The starting design was a 125-residue nanobody that sat with its CDR3 across the strands and neighbouring loops of its target, a TfoX N-terminal domain-containing protein from Balneolaceae. All structures and binding effects described here were computed, not measured.

Target sequence: MSYNSKLEDRIDHFFIDNELLEKKKQMGGVGWLINGNMCFGIFEDLLVVRFEESIARSLVSKKGVSLFEQEQDDLNGFISLEPIIYNNNKAFRKFLTHSFDYTSTLPAKEHDDTRNLDLDL

Starting nanobody: QVQLQESGGGLVQAGGSLRLSCTTSGFTSSINRMSWFRQAPGEEREFVGAIRLSDGSTYYADSVKGRFTISRDNAKNTFYLQMNSLKTEDTAVYYCAAGSGGSLKLRWFFFWDYWGQGTQVTVSS

The predicted pose of the binder on its target:
Amino acid sequence: MSYNSKLEDRIDHFFIDNELLEKKKQMGGVGWLINGNMCFGIFEDLLVVRFEESIARSLVSKKGVSLFEQEQDDLNGFISLEPIIYNNNKAFRKFLTHSFDYTSTLPAKEHDDTRNLDLDL
Amino acid sequence: QVQLQESGGGLVQAGGSLRLSCTTSGFTSSINRMSWFRQAPGEEREFVGAIRLSDGSTYYADSVKGRFTISRDNAKNTFYLQMNSLKTEDTAVYYCAAGSGGSLKLRWFFFWDYWGQGTQVTVSS
């Protein structure tokens, strides 16, 4: 496992008793999904958060914020936050809350139609 | 509705070749990437490779690079996985998946929004 487990604990605590988020793990990362839509996750020491694509582009001018796995011109709405961003508790809470609110607006992915995606690994 | 359906799986001897198909329908203009994943019994679902729809660029996992090729037939709404030099370790259920944007290196399964039902590939020694 090569992701920040202390950051995982912080996120779990911040969203304790939240019934909309579903956590999924795979080697090298962890993601939280809302109705089948990836919302935020942890990969190594990066906190990755989902926003609307144009907003994500506007946020990356800030030091410690970059596009996550971006290949030229094809935005995916995910930005990476370095520790200097998420170690500030106010920024941590703001980014997670805004990502949650945005991702909650996305059309639900039908879980029964994708049930083979939930394999216990 | 976005739908994907894999076909072409089966039994093949090690060293052999097999071509899988992924037939698609209902793709919106925001969908710009398609991938193949595979899952062996008792293992995590593993990224195999991806193709960007807009320019045909491809990206492959190291375990299959040089042996597997992803291609597209635009006229048939069909993607292919050509598997050559098959090994027993390639035995798995193979899935096709799709997502918005064109990022090919998103190798974690939870970044992909739409999935097929899977097709079994068994490589015998």

Residues are numbered sequentially along each chain, not by an antibody scheme. The binder's Trp108, Phe109, Phe110 and Phe111 covered a target surface running from Lys24 and Gln26 to Met38, Phe43, Phe68 and Phe78. Asn32 in CDR1 and Arg52 in CDR2 met an acidic target loop at Asp74 and Glu71, respectively, while the framework touched target Gln26, Met27, Leu117 and Leu119. Each variant was compared with the parent sequence, meaning the best design up to that point.

Trp108→Arg, in CDR3, gave a predicted loss. Tryptophan had rested against target Gln26, Phe43 and Phe68 and hydrogen-bonded to the Met27 backbone. Arginine kept that bond and the Phe43 contact and added a bond to the Gln26 backbone, but no longer reached Phe68. A new salt bridge between binder Asp113 and target Arg50 apparently did not compensate.

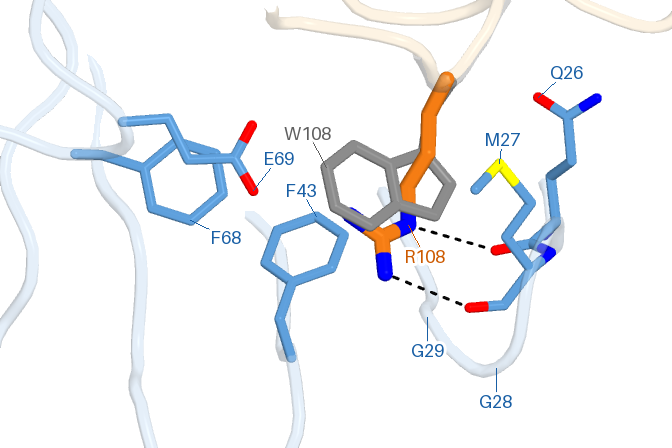
Trp108→Arg, with the old side chain in gray, the new one in orange, and target residues including Gln26, Met27, Phe43 and Phe68 in blue. Here and below, any dashes link polar atoms that lie close in one sampled model; the text follows the consensus of the predictions, so the two can differ.

Trp108→Phe was also a poorer predicted binder. The smaller ring lay against target Gln26, Gly28, Gly29 and Phe43, giving up the Met27 hydrogen bond and the Phe68 contact. Both replacements lost Phe68, which suggested that the reach of tryptophan's fused rings mattered.

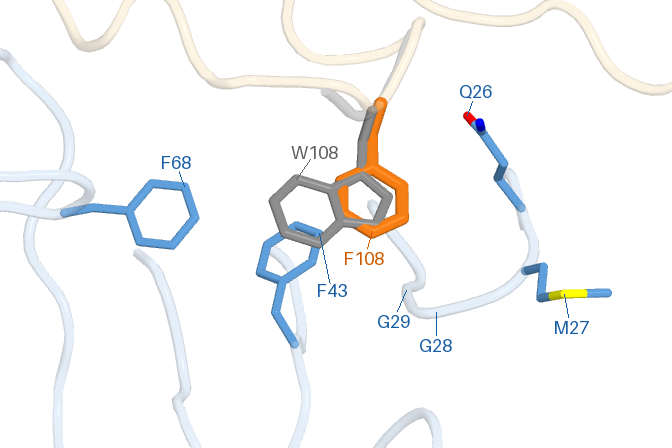
Trp108→Phe beside target Gln26, Gly28, Gly29, Phe43 and Phe68.

With Gly101→Asn in CDR3, computed binding went up. Glycine had only grazed target Leu75, whereas asparagine packed against Glu53 on a target helix and hydrogen-bonded to it. Having a side chain that reached the helix probably helped, although the pose also shifted and binder Gln39 left target Leu119. This variant became the parent sequence.

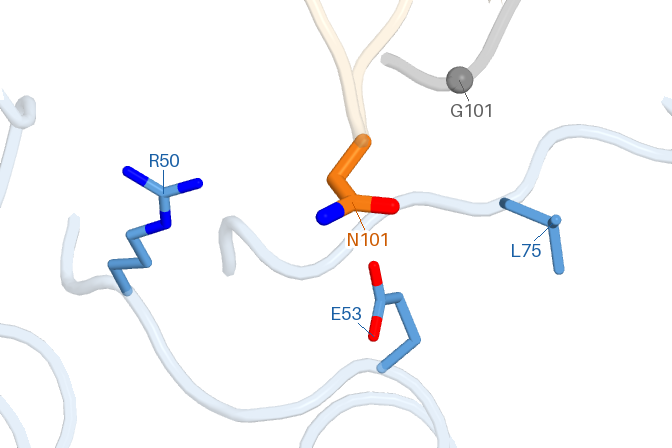
Gly101→Asn with target Arg50, Glu53 and Leu75.

The CDR3 mutations Leu104→Val, Lys105→Arg and Phe109→Tyr together produced a predicted gain. Val104 gave up leucine's contacts with target Glu71, while Arg105 formed salt bridges to Glu69 and Glu71, where lysine had simply leaned on Glu71. Tyr109 retained the contacts with target Lys24 and Gln26 and extended to Thr114 and Asn116. No single mutation could be credited, and all three were carried forward.

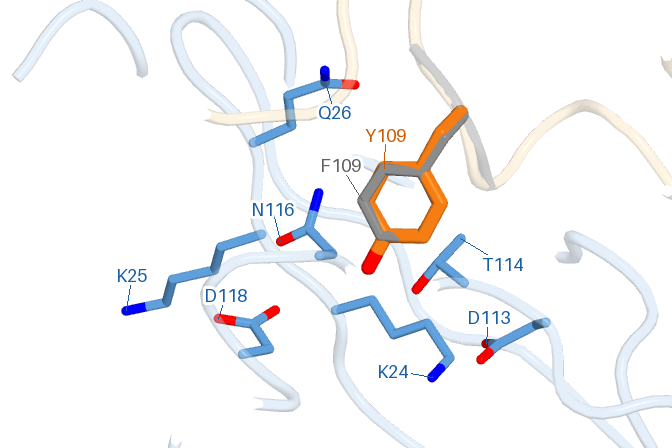
Phe109→Tyr among target Lys24, Gln26, Thr114 and Asn116.

Gly102→Thr, in CDR3, caused a large predicted loss. Glycine had sat lightly against target Asp74, Leu75, Asn76 and Phe78, and the variant could not be placed reliably on the target. A branched side chain may not have fitted there, or the loop may have needed glycine's backbone freedom.

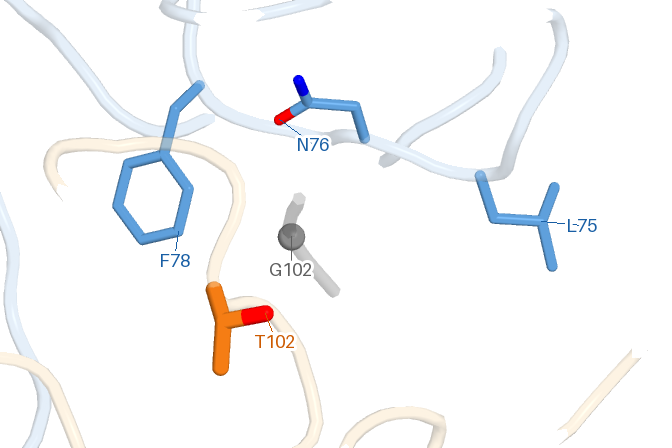
Gly102→Thr laid onto the parent's pose, near target Leu75, Asn76 and Phe78.

In CDR1, Asn32→Tyr sent computed binding sharply down. In the parent sequence, asparagine hydrogen-bonded to the backbone of target Leu75. With tyrosine there was no dependable binding pose, possibly because the long ring could not occupy the place of a short amide.

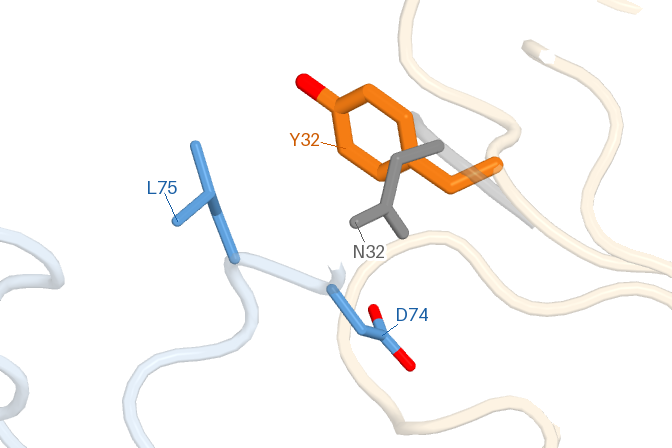
Asn32→Tyr next to target Asp74 and Leu75.

Tyr109→Asp made a far poorer predicted binder. The backbone hydrogen bond to target Gln26 survived, but the packing against Lys24, Gln26, Thr114 and Asn116 disappeared, and binder Phe110 lost touch with target Lys25. Aspartate formed no salt bridge to target Lys24, so this surface seemed to suit a broad ring better than a small opposite charge.

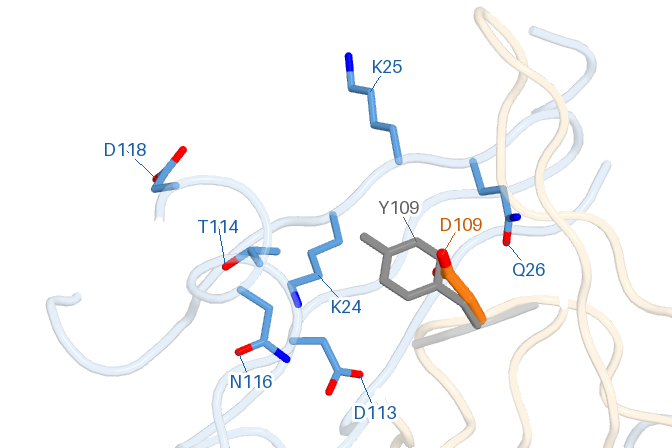
Tyr109→Asp with target Lys24, Lys25, Gln26, Thr114 and Asn116.

The CDR2 mutation Arg52→Ile brought a large predicted loss. By this stage arginine lay against target Asp74 and formed a salt bridge with it. Isoleucine, shorter and uncharged, could offer no such pairing, which may explain why its modelled position on the target was uncertain.

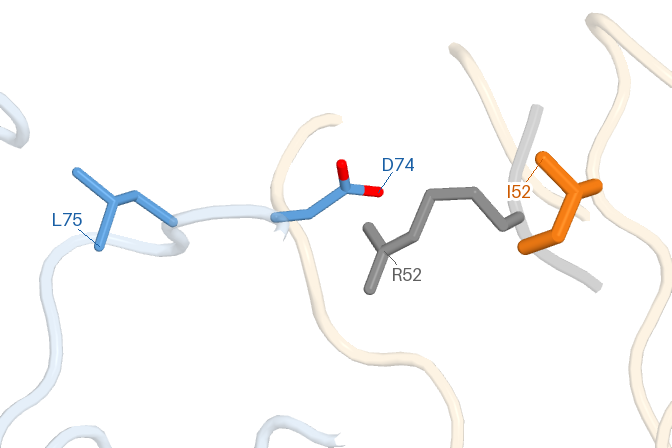
Arg52→Ile beside target Asp74 and Leu75.

After Asp113→Arg in the binder's CDR3, computed binding fell steeply. Aspartate had rested against target Lys109, so the mutation would have brought like charges together. Repulsion or added bulk was a plausible cause, though the variant gave no trustworthy structure in which to check.

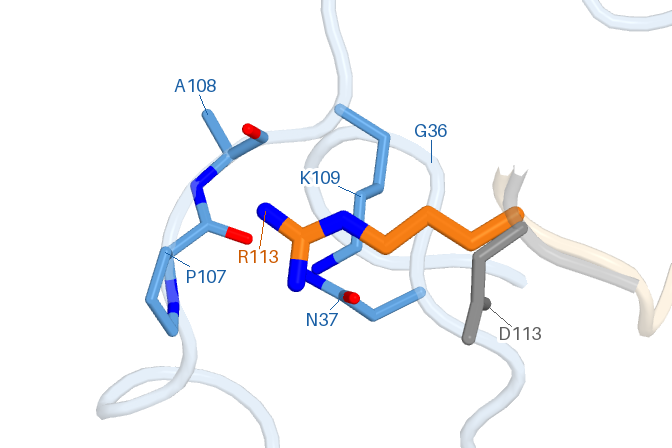
Binder Asp113→Arg laid onto the parent's pose, near target Gly36, Asn37 and Lys109.

Phe111→Val, also in CDR3, was a much poorer predicted binder. Phenylalanine had nestled among target Met38, Phe43, Phe68 and Phe78, and no convincing complex emerged without it. Valine is hydrophobic too, but was probably too small to span this patch.

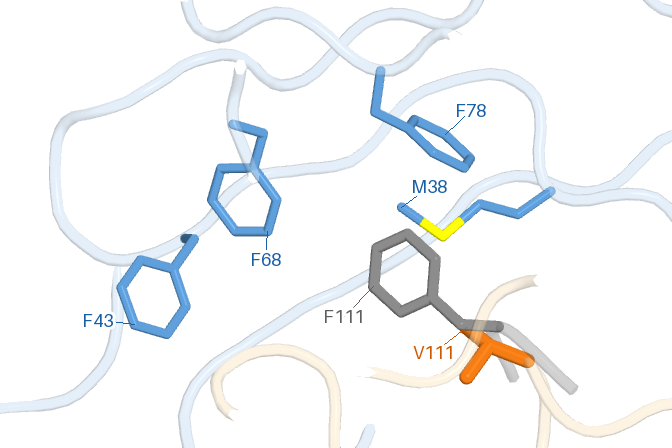
Phe111→Val among target Met38, Phe43, Phe68 and Phe78.

Combining Ser103→Asn, Trp108→Gln and Tyr109→His in CDR3 led to a large predicted loss. Serine had bonded to the backbone of target Glu69, and the two aromatic residues had covered the target around Lys24, Gln26 and Phe43. The variant had no well-defined pose. Reduced aromatic packing would fit the earlier results at positions 108 and 109, but the effects could not be separated.

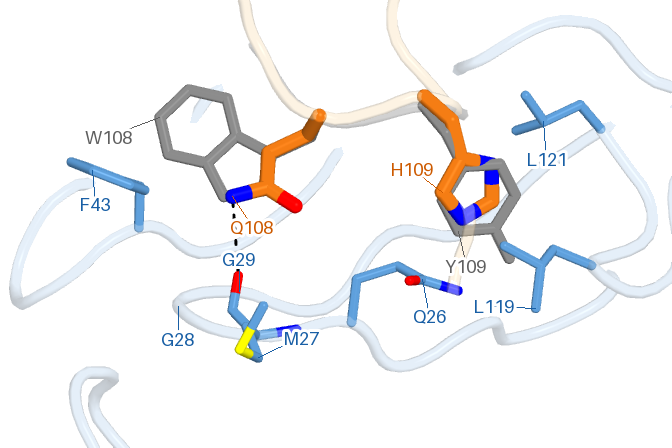
Tyr109→His and Trp108→Gln with target Gln26, Met27 and Phe43.

Ser103→Gly on its own lowered computed binding. Serine's packing and hydrogen bond with target Glu69 gave way to a faint contact with Asn76. Binder Asn32, Arg52 and Asn101 also lost contacts with target Leu75, Asp74 and Gly77, respectively, suggesting that serine helped seat the nanobody along this whole loop.

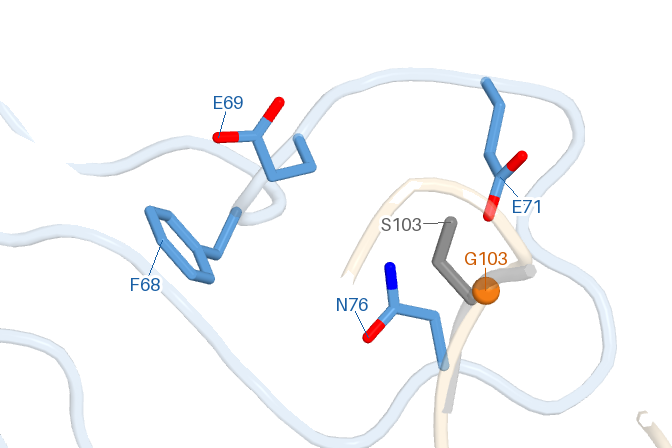
Ser103→Gly near target Phe68, Glu69, Glu71 and Asn76.

Asn101→Trp left predicted binding about unchanged. Tryptophan dropped the hydrogen bond to target Glu53 but still lay against it, kept the backbone bond to Gly77 and added contact with Leu75. Binder Phe111 also reached target Val48. Extra packing may have balanced the missing bond, and the parent sequence kept asparagine.

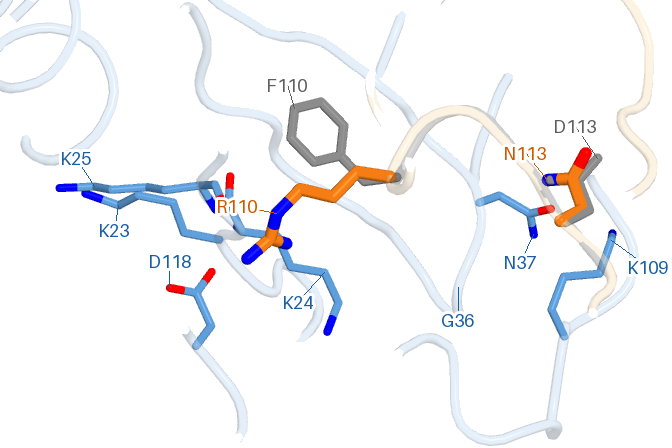

Position 101 is covered below.Just before that tryptophan variant, Arg52→Thr, Phe110→Arg and Asp113→Asn had been tested together on the same parent sequence, with a large predicted loss and no reliable pose. They removed the salt bridge to target Asp74 and the negative charge beside Lys109, and put a charge where phenylalanine had lain against target Val30, Leu33, Met38 and Phe43. Any of these could have contributed. Neither this combination nor Asn101→Trp was carried forward.



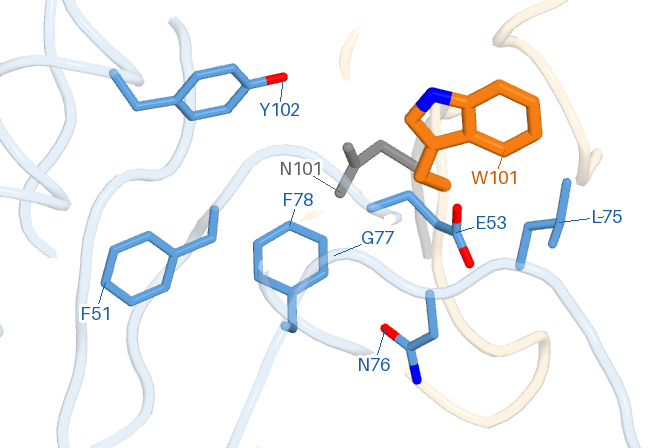
Asn101→Trp with target Glu53, Leu75 and Gly77.

Ser100→Asp, in CDR3, yielded a predicted gain. Serine had only brushed target Arg50, whereas aspartate formed a salt bridge with Lys109. Pairing that positive charge from a previously little-used position was the likely benefit, and the mutation was kept.

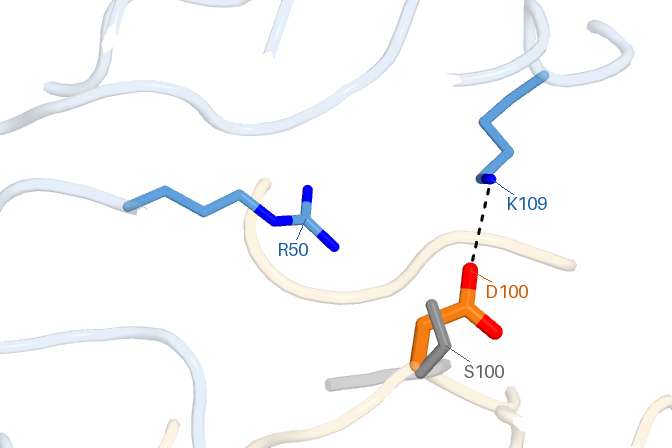
Ser100→Asp with target Arg50 and Lys109.

The best design carried Ser100→Asp, Gly101→Asn, Leu104→Val, Lys105→Arg and Phe109→Tyr. It was a far better predicted binder than the start, with a confidently modelled interface.

Final nanobody: QVQLQESGGGLVQAGGSLRLSCTTSGFTSSINRMSWFRQAPGEEREFVGAIRLSDGSTYYADSVKGRFTISRDNAKNTFYLQMNSLKTEDTAVYYCAAGDNGSVRLRWYFFWDYWGQGTQVTVSS

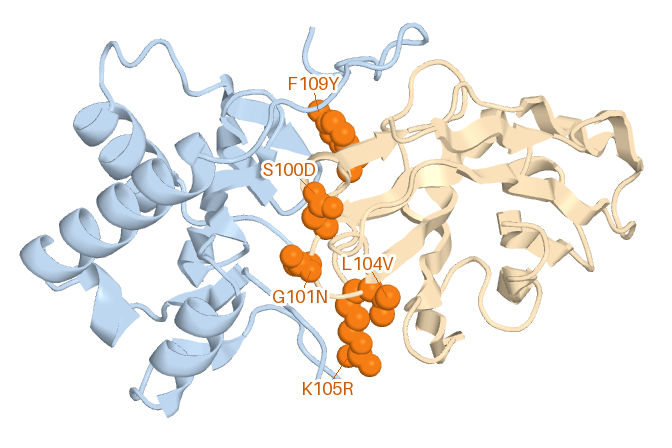
The whole final complex, with the target in pale blue, the binder in pale orange and the side chains that differ from the start as orange spheres.

Against this target, the predictions favored an aromatic CDR3 core: tryptophan at binder position 108, a ring such as tyrosine at 109, and phenylalanines at 110 and 111 on the hydrophobic surface around target Met38 and Phe43. Around that core they favored complementary charges, with binder Arg52 and Arg105 facing the acidic loop and binder Asp100 and Asp113 beside target Lys109. The evidence for Arg105 and Phe110 came only from contacts and combined mutations.

Binder Asn32, Gly102 and Ser103 suited the close approach to the target loop, while position 101 accepted either asparagine or tryptophan against target Glu53. The predictions argued against shrinking or charging the aromatic core, adding bulk at binder positions 32 or 102, removing the side chain at 103 or the charge at 52, and placing a positive charge beside target Lys109.